User: Which surface does the nanobody cover on this target, a DUF5678 domain-containing protein from Thermoplasmatales?

Target sequence: MENVALPDDVINSFKKFKNNYEAANKMYSELKDHKGEYVAIDNGKVKGYTETYEDALEKYGNIEGVFIELITDENILWIL

Starting nanobody: EVQLVESGGGLVQAGGSLRLSCVASGITVGSFFLAWYRQPPGNERDWVATIFQFFTHYADSVKGRFTVSRDNAKNTLYLQMNSLEPEDTATYYCWDVLRHIWGQGTLVTVSS

Co-folded model of the target and the binder:
């Protein structure tokens, strides 16, 4: 089966997301102080925290490649 | 080991709707970078839609008619196809982008 290309804008969006996901892993010690909240990360930096996923999407969901996730007691392991 | 199994294909009349499912097995991690592709008879595979996290992207030919979604609890990717046209006739495949794993495909035939 041939490799099938994805559109460049999809690939670029994913690369931004991946950078933000990796940044989240590196700052886990800071993030765990916000247990129970959602974090939004863009350009490798925290943009903010919200109480609900819906609030995070409203505030940050239009940022291409933004990483949004719930902060829990368990180490957040993003395997992407 | 990741495996993808598509289902939900069939014969449908133009203007109709159909929902495809892609069930992932052998993986329990939450983040999937998944795509739908289709292969019309006698043609190459064409990209249809992608999803990662909450970001979705669609080919122009299906925008407004097709919606990709997923249910993480069921490890299932969906493709809701509305306002189907004969040109949508194809074998539809789901694809795990990062692991390069394809499903077997499910045939959709849209009659006029």
């Amino acid at each position: 089966m041939e490799n099938v290309a994805l559109p460049d804008d999809v690939i670029n969006s994913f690369k931004k997301f991946k950078n933000n996901y990796e940044a989240a892993n590196k700052m886990y010690s800071e993030l765990k102080d916000h247990k129970g909240e959602y974090v939004a990360i863009d350009n490798g930096k925290v943009k903010g925290y919200t109480e609900t996923y819906e609030d995070a999407l409203e505030k940050y969901g239009n940022i291409e490649g933004v990483f949004i996730e719930l902060i829990t007691d368990e180490n957040i392991l993003w395997i992407l | 080991e990741v495996q993808l199994v598509e289902s939900g294909g069939g014969l449908v009349q133009a203007g109709g709707s159909l929902r495809l499912s892609c069930v992932a097995s052998g993986i329990t991690v939450g983040s999937f970078f998944l795509a739908w592709y289709r292969q019309p008879p006698g043609n190459e595979r064409d990209w249809v839609a992608t999803i990662f996290q909450f970001f979705t992207h669609y080919a122009d030919s299906v925008k407004g008619r097709f919606t990709v979604s997923r249910d993480n609890a069921k490890n299932t990717l969906y493709l809701q196809m509305n306002s189907l046209e004969p040109e949508d006739t194809a074998t539809y495949y789901c694809w795990d982008v990062l692991r390069h794993i394809w499903g077997q495909g499910t045939l959709v035939t849209v009659s006029s």

Reply: It covers a hydrophobic stretch running from target V4 and L6 along a helix bearing V10, F14 and F17, plus the loop and strand from G61 to I68. All structures and binding effects here are computed, not measured. Numbering is sequential along each chain and follows no antibody scheme.

User: What happens with G30Q and H57R in the binder?

Reply: G30 in CDR1 has no steady contact, and H57 in CDR2 rests on target V10. The mutant is predicted to bind worse, so the start remains the incumbent. R57 keeps V10 and forms salt bridges with target D9 and E64, Q30 finds no partner, and binder F33 loses target L6. These contacts don't clearly explain the decline.

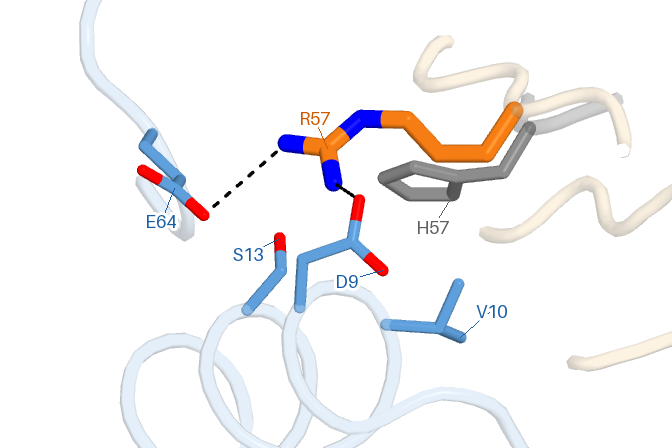
H57R beside target D9, V10 and E64, with the old side chain gray, the new one orange and target residues blue. Here and below, any dashes link polar atoms that lie close in one sampled model; the text follows the consensus of the predictions, so the two can differ.

User: What about F33L, F54W and L98Y?

Reply: F33 in CDR1 touches target L6, V10 and F14; F54 in CDR2 meets target L57, G61 and I68; L98 in CDR3 meets target F14 and L80. Predicted affinity falls, and the incumbent stays. No reliable pose emerges to show which patch suffers.

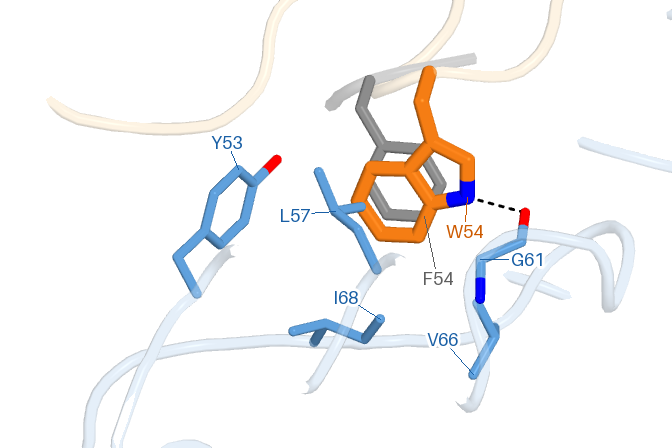
F54W near target L57, G61 and I68.

User: And F33L with F52L?

Reply: Both phenylalanines lie against the target helix, with F52 of CDR2 on target S13, F14 and F17. The pair is predicted to be strongly deleterious and is dropped. Its placement is uncertain, but two leucines may cover the helix less well than two rings.

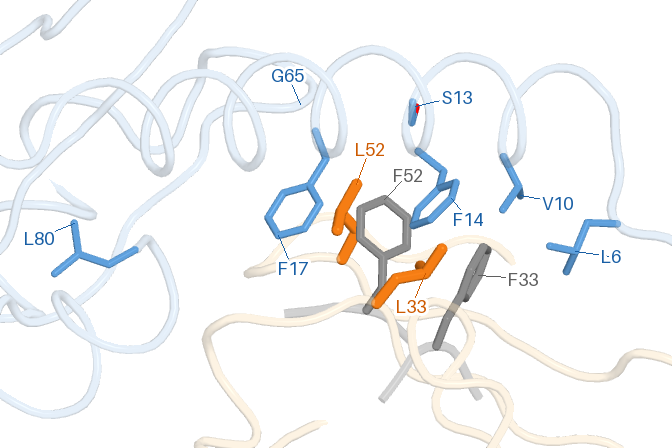
F52L and F33L near target V10, F14 and F17.

User: How do S31K and F33Y fare?

Reply: S31 in CDR1 grazes target W78, while F33 sits on target L6, V10 and F14. This mutant is predicted to bind worse than the incumbent. It has no dependable pose, though tyrosine's hydroxyl might be costly to bury on a nonpolar patch.

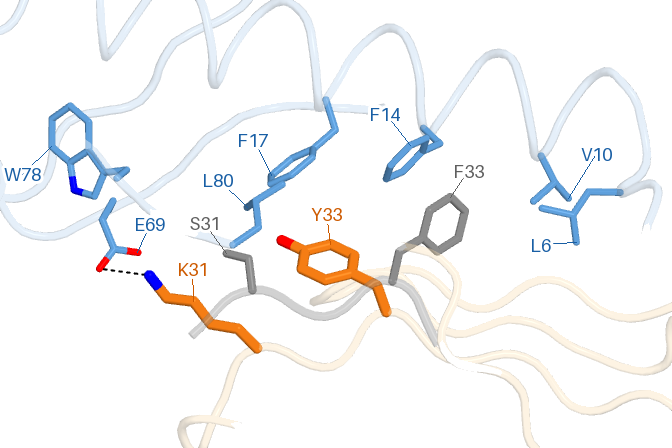
F33Y and S31K with target V10, F14, E69 and W78.

User: What do F52H and H57R do?

Reply: F52 contacts target S13, F14 and F17, and H57 contacts target V10. Predicted affinity rises, making this the incumbent. The pose shifts: H52 meets target F17 and G65 and hydrogen-bonds to the V66 backbone, while R57 adds salt bridges to target D9 and E64. Binder T28, G30 and S31 also gain hydrogen bonds. R57 made the same bridges in a losing mutant, so histidine's polar ring may matter, though neither mutation is isolated.

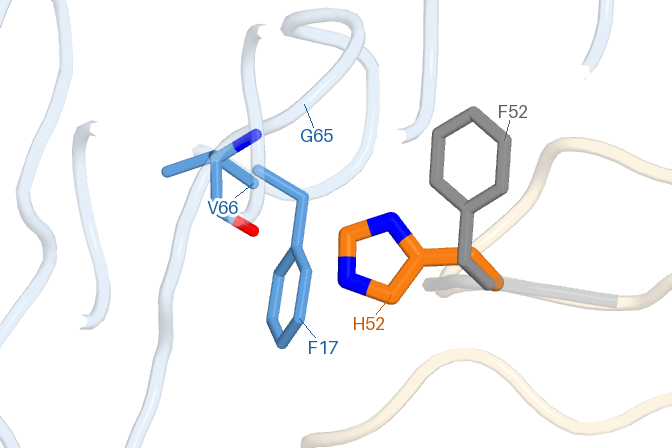
F52H near target F17, G65 and V66, with the old binder laid onto the new pose.

User: From there, what about H52L and L98K?

Reply: H52 bonds to the target's V66 backbone, and L98 now lies against target F14, F17, K18 and Y21. Predicted affinity falls sharply, and neither mutation is kept. The pose is unresolved, but leucine's side chain cannot make that bond, and lysine would probably bring charge near aromatic rings and target K18.

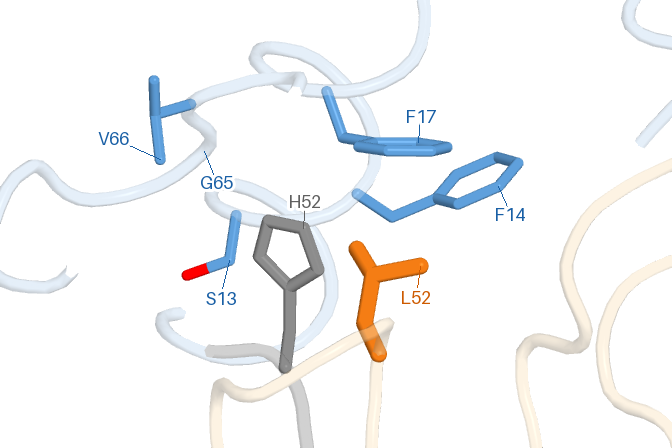
H52L beside target F17, G65 and V66.

User: And T28K, F33Q and H52D?

Reply: T28 in CDR1 hydrogen-bonds to target E69, F33 covers target S13, F14 and F17, and H52 spans target F17, G65 and V66. The mutant is predicted to bind far worse than the incumbent. It cannot be placed confidently; replacing both rings with polar or charged groups plausibly weakens the central packing.

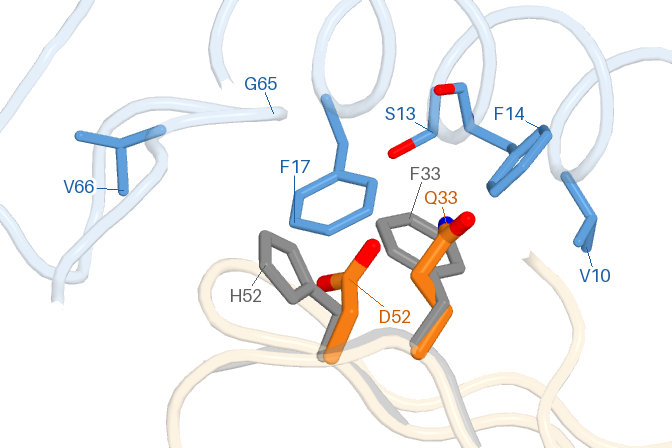
F33Q and H52D near target F14, F17 and V66, with the mutant laid onto the earlier design's pose.

User: What comes of F32S, F54A and F55I?

Reply: F32 in CDR1 touches target F17, Y21 and F67. In CDR2, F54 touches target L57, G61 and N62, and F55 touches target N62, I63 and E64. The combination is predicted to be beneficial and becomes the incumbent. S32 only brushes F17, I55 retains N62 and E64, and A54 keeps L57 while forming a backbone-to-backbone hydrogen bond with G61. Smaller side chains may let CDR2 settle closer to the target loop, though the credit is shared.

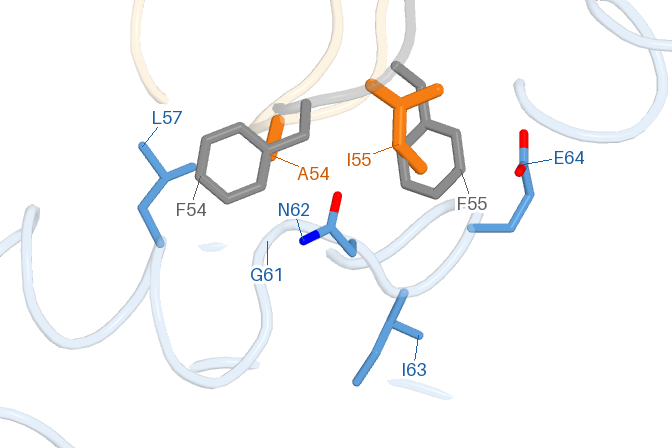
F55I and F54A against target L57, G61, N62 and E64.

User: How about T28Q with F33T?

Reply: T28 now only skims target E69, while F33 spans target V10, S13, F14 and F17. Predicted affinity falls steeply, so the incumbent stands. In a shifted pose, Q28 reaches target Y38 and Y53, but T33 holds only F14, and framework Y37 loses target A5 and L6. Threonine seems too small to replace the ring.

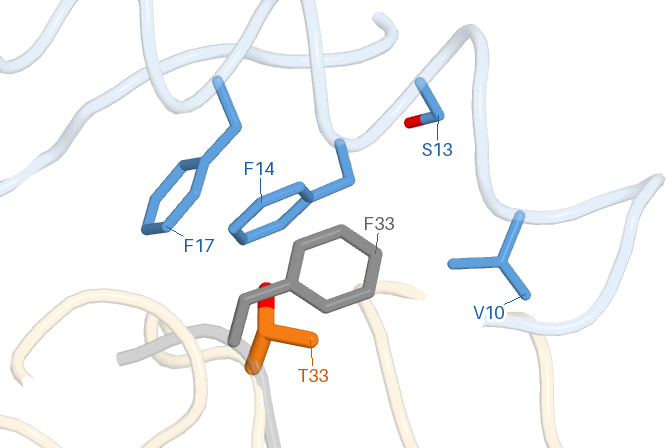
F33T facing target V10, S13, F14 and F17.

User: What about S31R, T50V and I55L?

Reply: S31 hydrogen-bonds to target E69, T50 in CDR2 touches target V10, and I55 lies on target N62 and E64. The set is predicted to be strongly deleterious and is discarded. R31 forms a salt bridge with E69 and V50 keeps V10, but L55 leaves the loop, and binder F33 loses target S13 and F17. The lost packing probably outweighs the new charge pair.

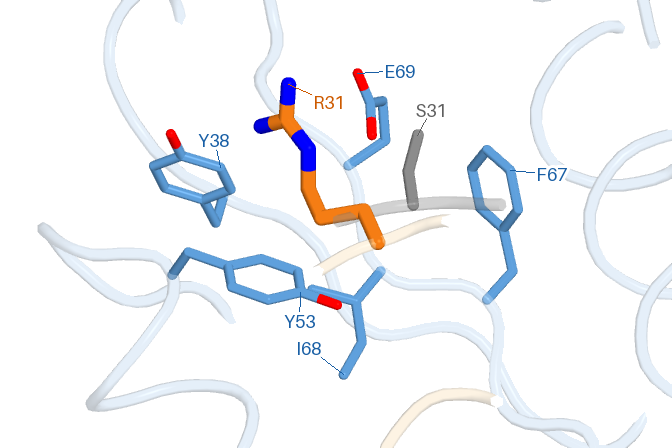
S31R near target Y38, Y53 and E69.

User: And Q53N with V97F?

Reply: Binder Q53 in CDR2 hydrogen-bonds to target Y53 and touches G61, V66 and I68; V97 in CDR3 touches target F14. The pair is predicted to be neutral, leaving the incumbent in place. N53 bonds to the V66 backbone and F97 adds target L6 and V10, but binder F33 and Y37 give up contacts there. The gains and losses may cancel.

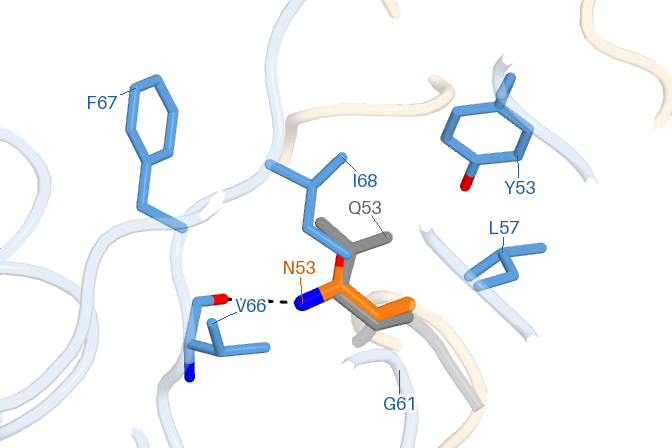
Q53N among target Y53, G61, V66 and I68.

User: What do F33Y and T50F do?

Reply: F33 covers the target helix from V10 to F17, and T50 shares V10. The mutant is predicted to bind far worse and is set aside. There is no trustworthy pose, but enlarging both residues could crowd the space around V10.

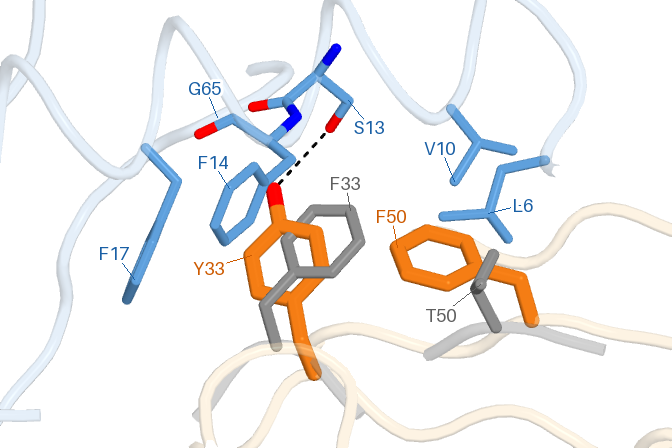
F33Y and T50F near target V10, F14 and F17.

User: How do S31N, L98H and R99H compare?

Reply: S31 bonds to target E69, L98 contacts target F14, F17, K18 and Y21, and its neighbor R99 grazes Y21. Predicted affinity falls below the incumbent's. N31 keeps the bond, H98 touches target F14, Y21 and L80, and H99 has no steady partner. Binder F33 and W47 also lose contacts, suggesting a looser fit along the helix.

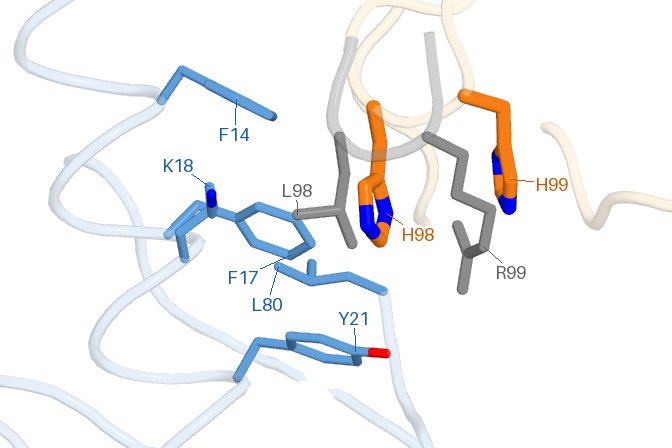
L98H and R99H beside target F14, K18, Y21 and L80.

User: What about S31H, F33V and R57S?

Reply: S31 bonds to target E69, F33 covers the helix, and R57 pairs with target D9 and E64. A large fall in affinity is predicted, so nothing carries forward. The geometry is uncertain, but losing both the ring and the positive charge is a likely cause.

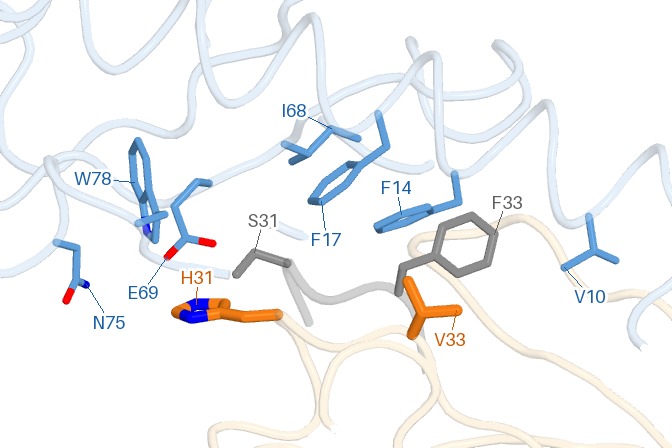
S31H and F33V with target F14, F17 and E69.

User: And F33S with H52R?

Reply: F33 lies on target V10, S13, F14 and F17, while H52 touches target V66 and bonds to the G65 backbone. These mutations are predicted to be severely deleterious, and the incumbent holds. No clear pose results; serine presumably leaves the helix uncovered, and arginine may fit poorly beside the loop.

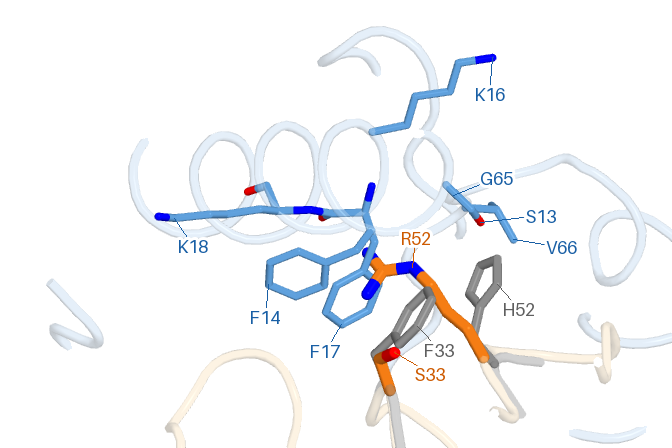
H52R and F33S near target F14, F17 and G65, with the mutant laid onto the earlier design's pose.

User: What happens with Q53E and V97I?

Reply: Binder Q53 bonds to target Y53, and V97 touches target F14. Predicted affinity is about unchanged, so the incumbent stays. Both replacements keep their predecessors' contacts, probably because their shapes are similar.

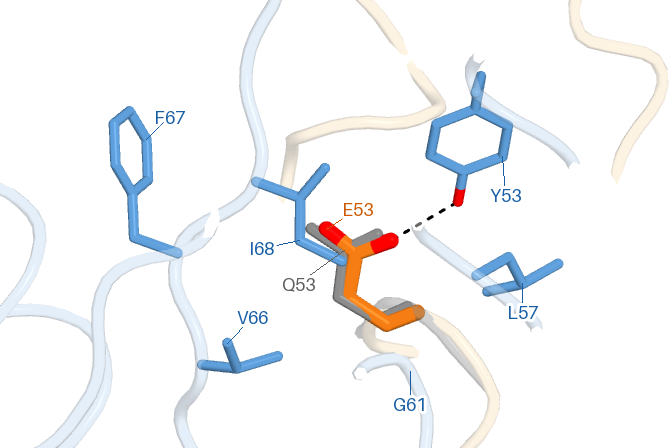
Q53E among target Y53, G61, V66 and I68.

User: How about T28L and G30Q?

Reply: T28 skims target E69, and the G30 backbone hydrogen-bonds to target Y53. This mutant is predicted to bind better and takes over as incumbent. L28 lightly touches target E69 and N75, while Q30 lies against Y53. That added packing may help: in the earlier losing mutant with G30Q, the glutamine had no partner.

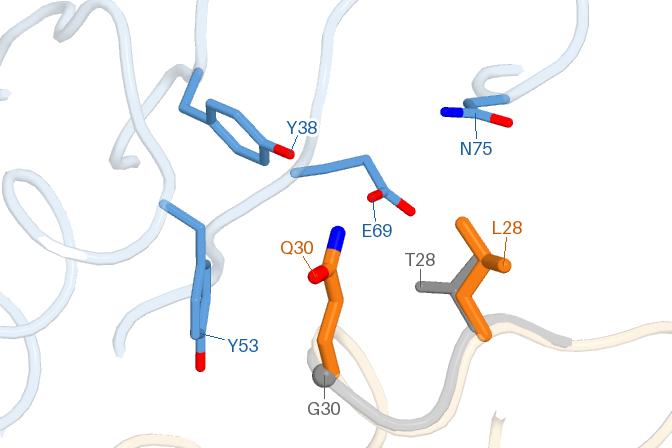
G30Q and T28L near target Y53, E69 and N75.

User: And L28R with Q30T?

Reply: L28 brushes target E69 and N75, and Q30 rests on target Y53. The change is predicted to be neutral and is not adopted. R28 forms a salt bridge with E69 and T30 keeps Y53, while binder H52 loses its bond to target G65. A salt bridge at the rim may gain little over contact with water.

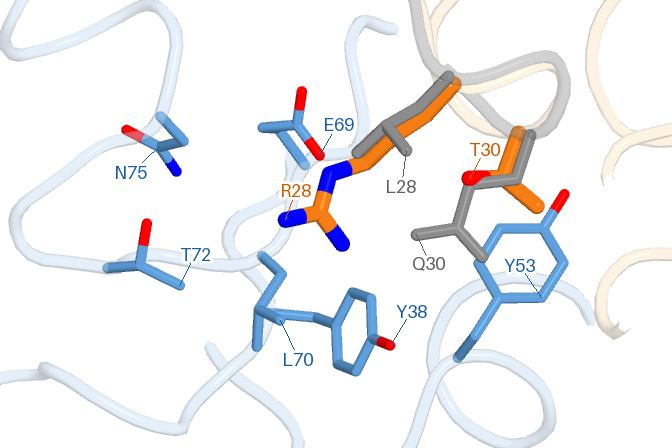
Q30T and L28R near target Y53, E69 and N75.

User: What do Q53G and H100D do?

Reply: Binder Q53 bonds to target Y53 and touches G61, V66 and I68; H100 in CDR3 has no steady contact. Predicted affinity rises, giving a new incumbent. G53 makes only glancing contacts, and D100 reaches target M1. Binder Q30 gains hydrogen bonds to target Y53 and E69, and H52 gains one to target S13. Glycine may give its neighbors room to settle, but either mutation could be responsible.

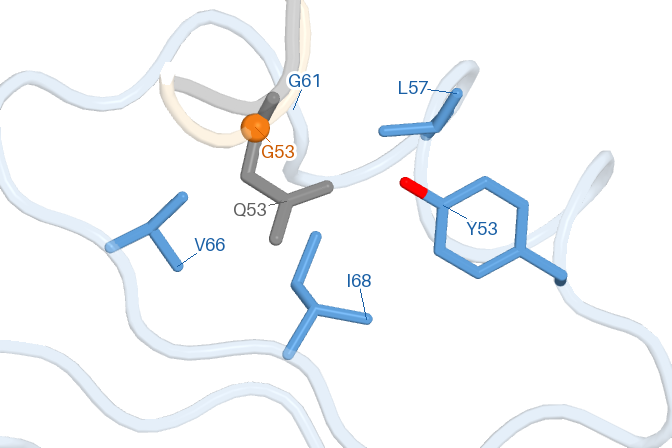
Q53G among target Y53, L57, G61 and V66.

User: Which design is best overall?

Reply: This incumbent, carrying T28L, G30Q, F32S, F52H, Q53G, F54A, F55I, H57R and H100D. It is predicted to bind far better than the start, with a confidently modelled interface.

Final sequence: EVQLVESGGGLVQAGGSLRLSCVASGILVQSSFLAWYRQPPGNERDWVATIHGAITRYADSVKGRFTVSRDNAKNTLYLQMNSLEPEDTATYYCWDVLRDIWGQGTLVTVSS

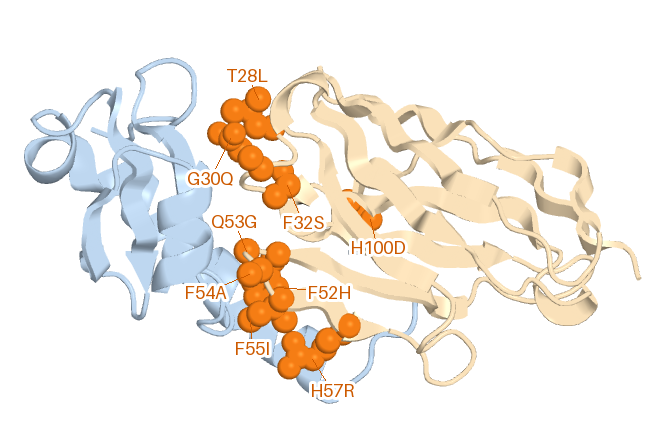
The whole final complex, with the target pale blue, the binder pale orange and side chains that differ from the start as orange spheres.

User: What does this target want from a binder?

Reply: The predictions favor hydrophobic cover for the target helix, with phenylalanine at binder position 33 and leucine at 98. Every mutant replacing either is predicted to bind worse, although each carries other mutations too. Framework Y37, W47 and W102, with W95 in CDR3, cover the target's N-terminal stretch and are untested by mutation.

Along the target loop, they favor a compact CDR2: a hydrogen-bonding histidine at 52, small residues at 53 and 54, isoleucine at 55, and arginine at 57 facing target D9 and E64. In CDR1, neutral polar Q30 and S31 suit target Y53 and E69. These preferences come from combinations and can depend on the pose.

The predictions argue against shrinking binder F33 or making it polar, putting leucine or a charged residue at 52, and placing polar groups at 98. They also give no reason to pursue a salt bridge with target E69, especially at the expense of packing on the helix.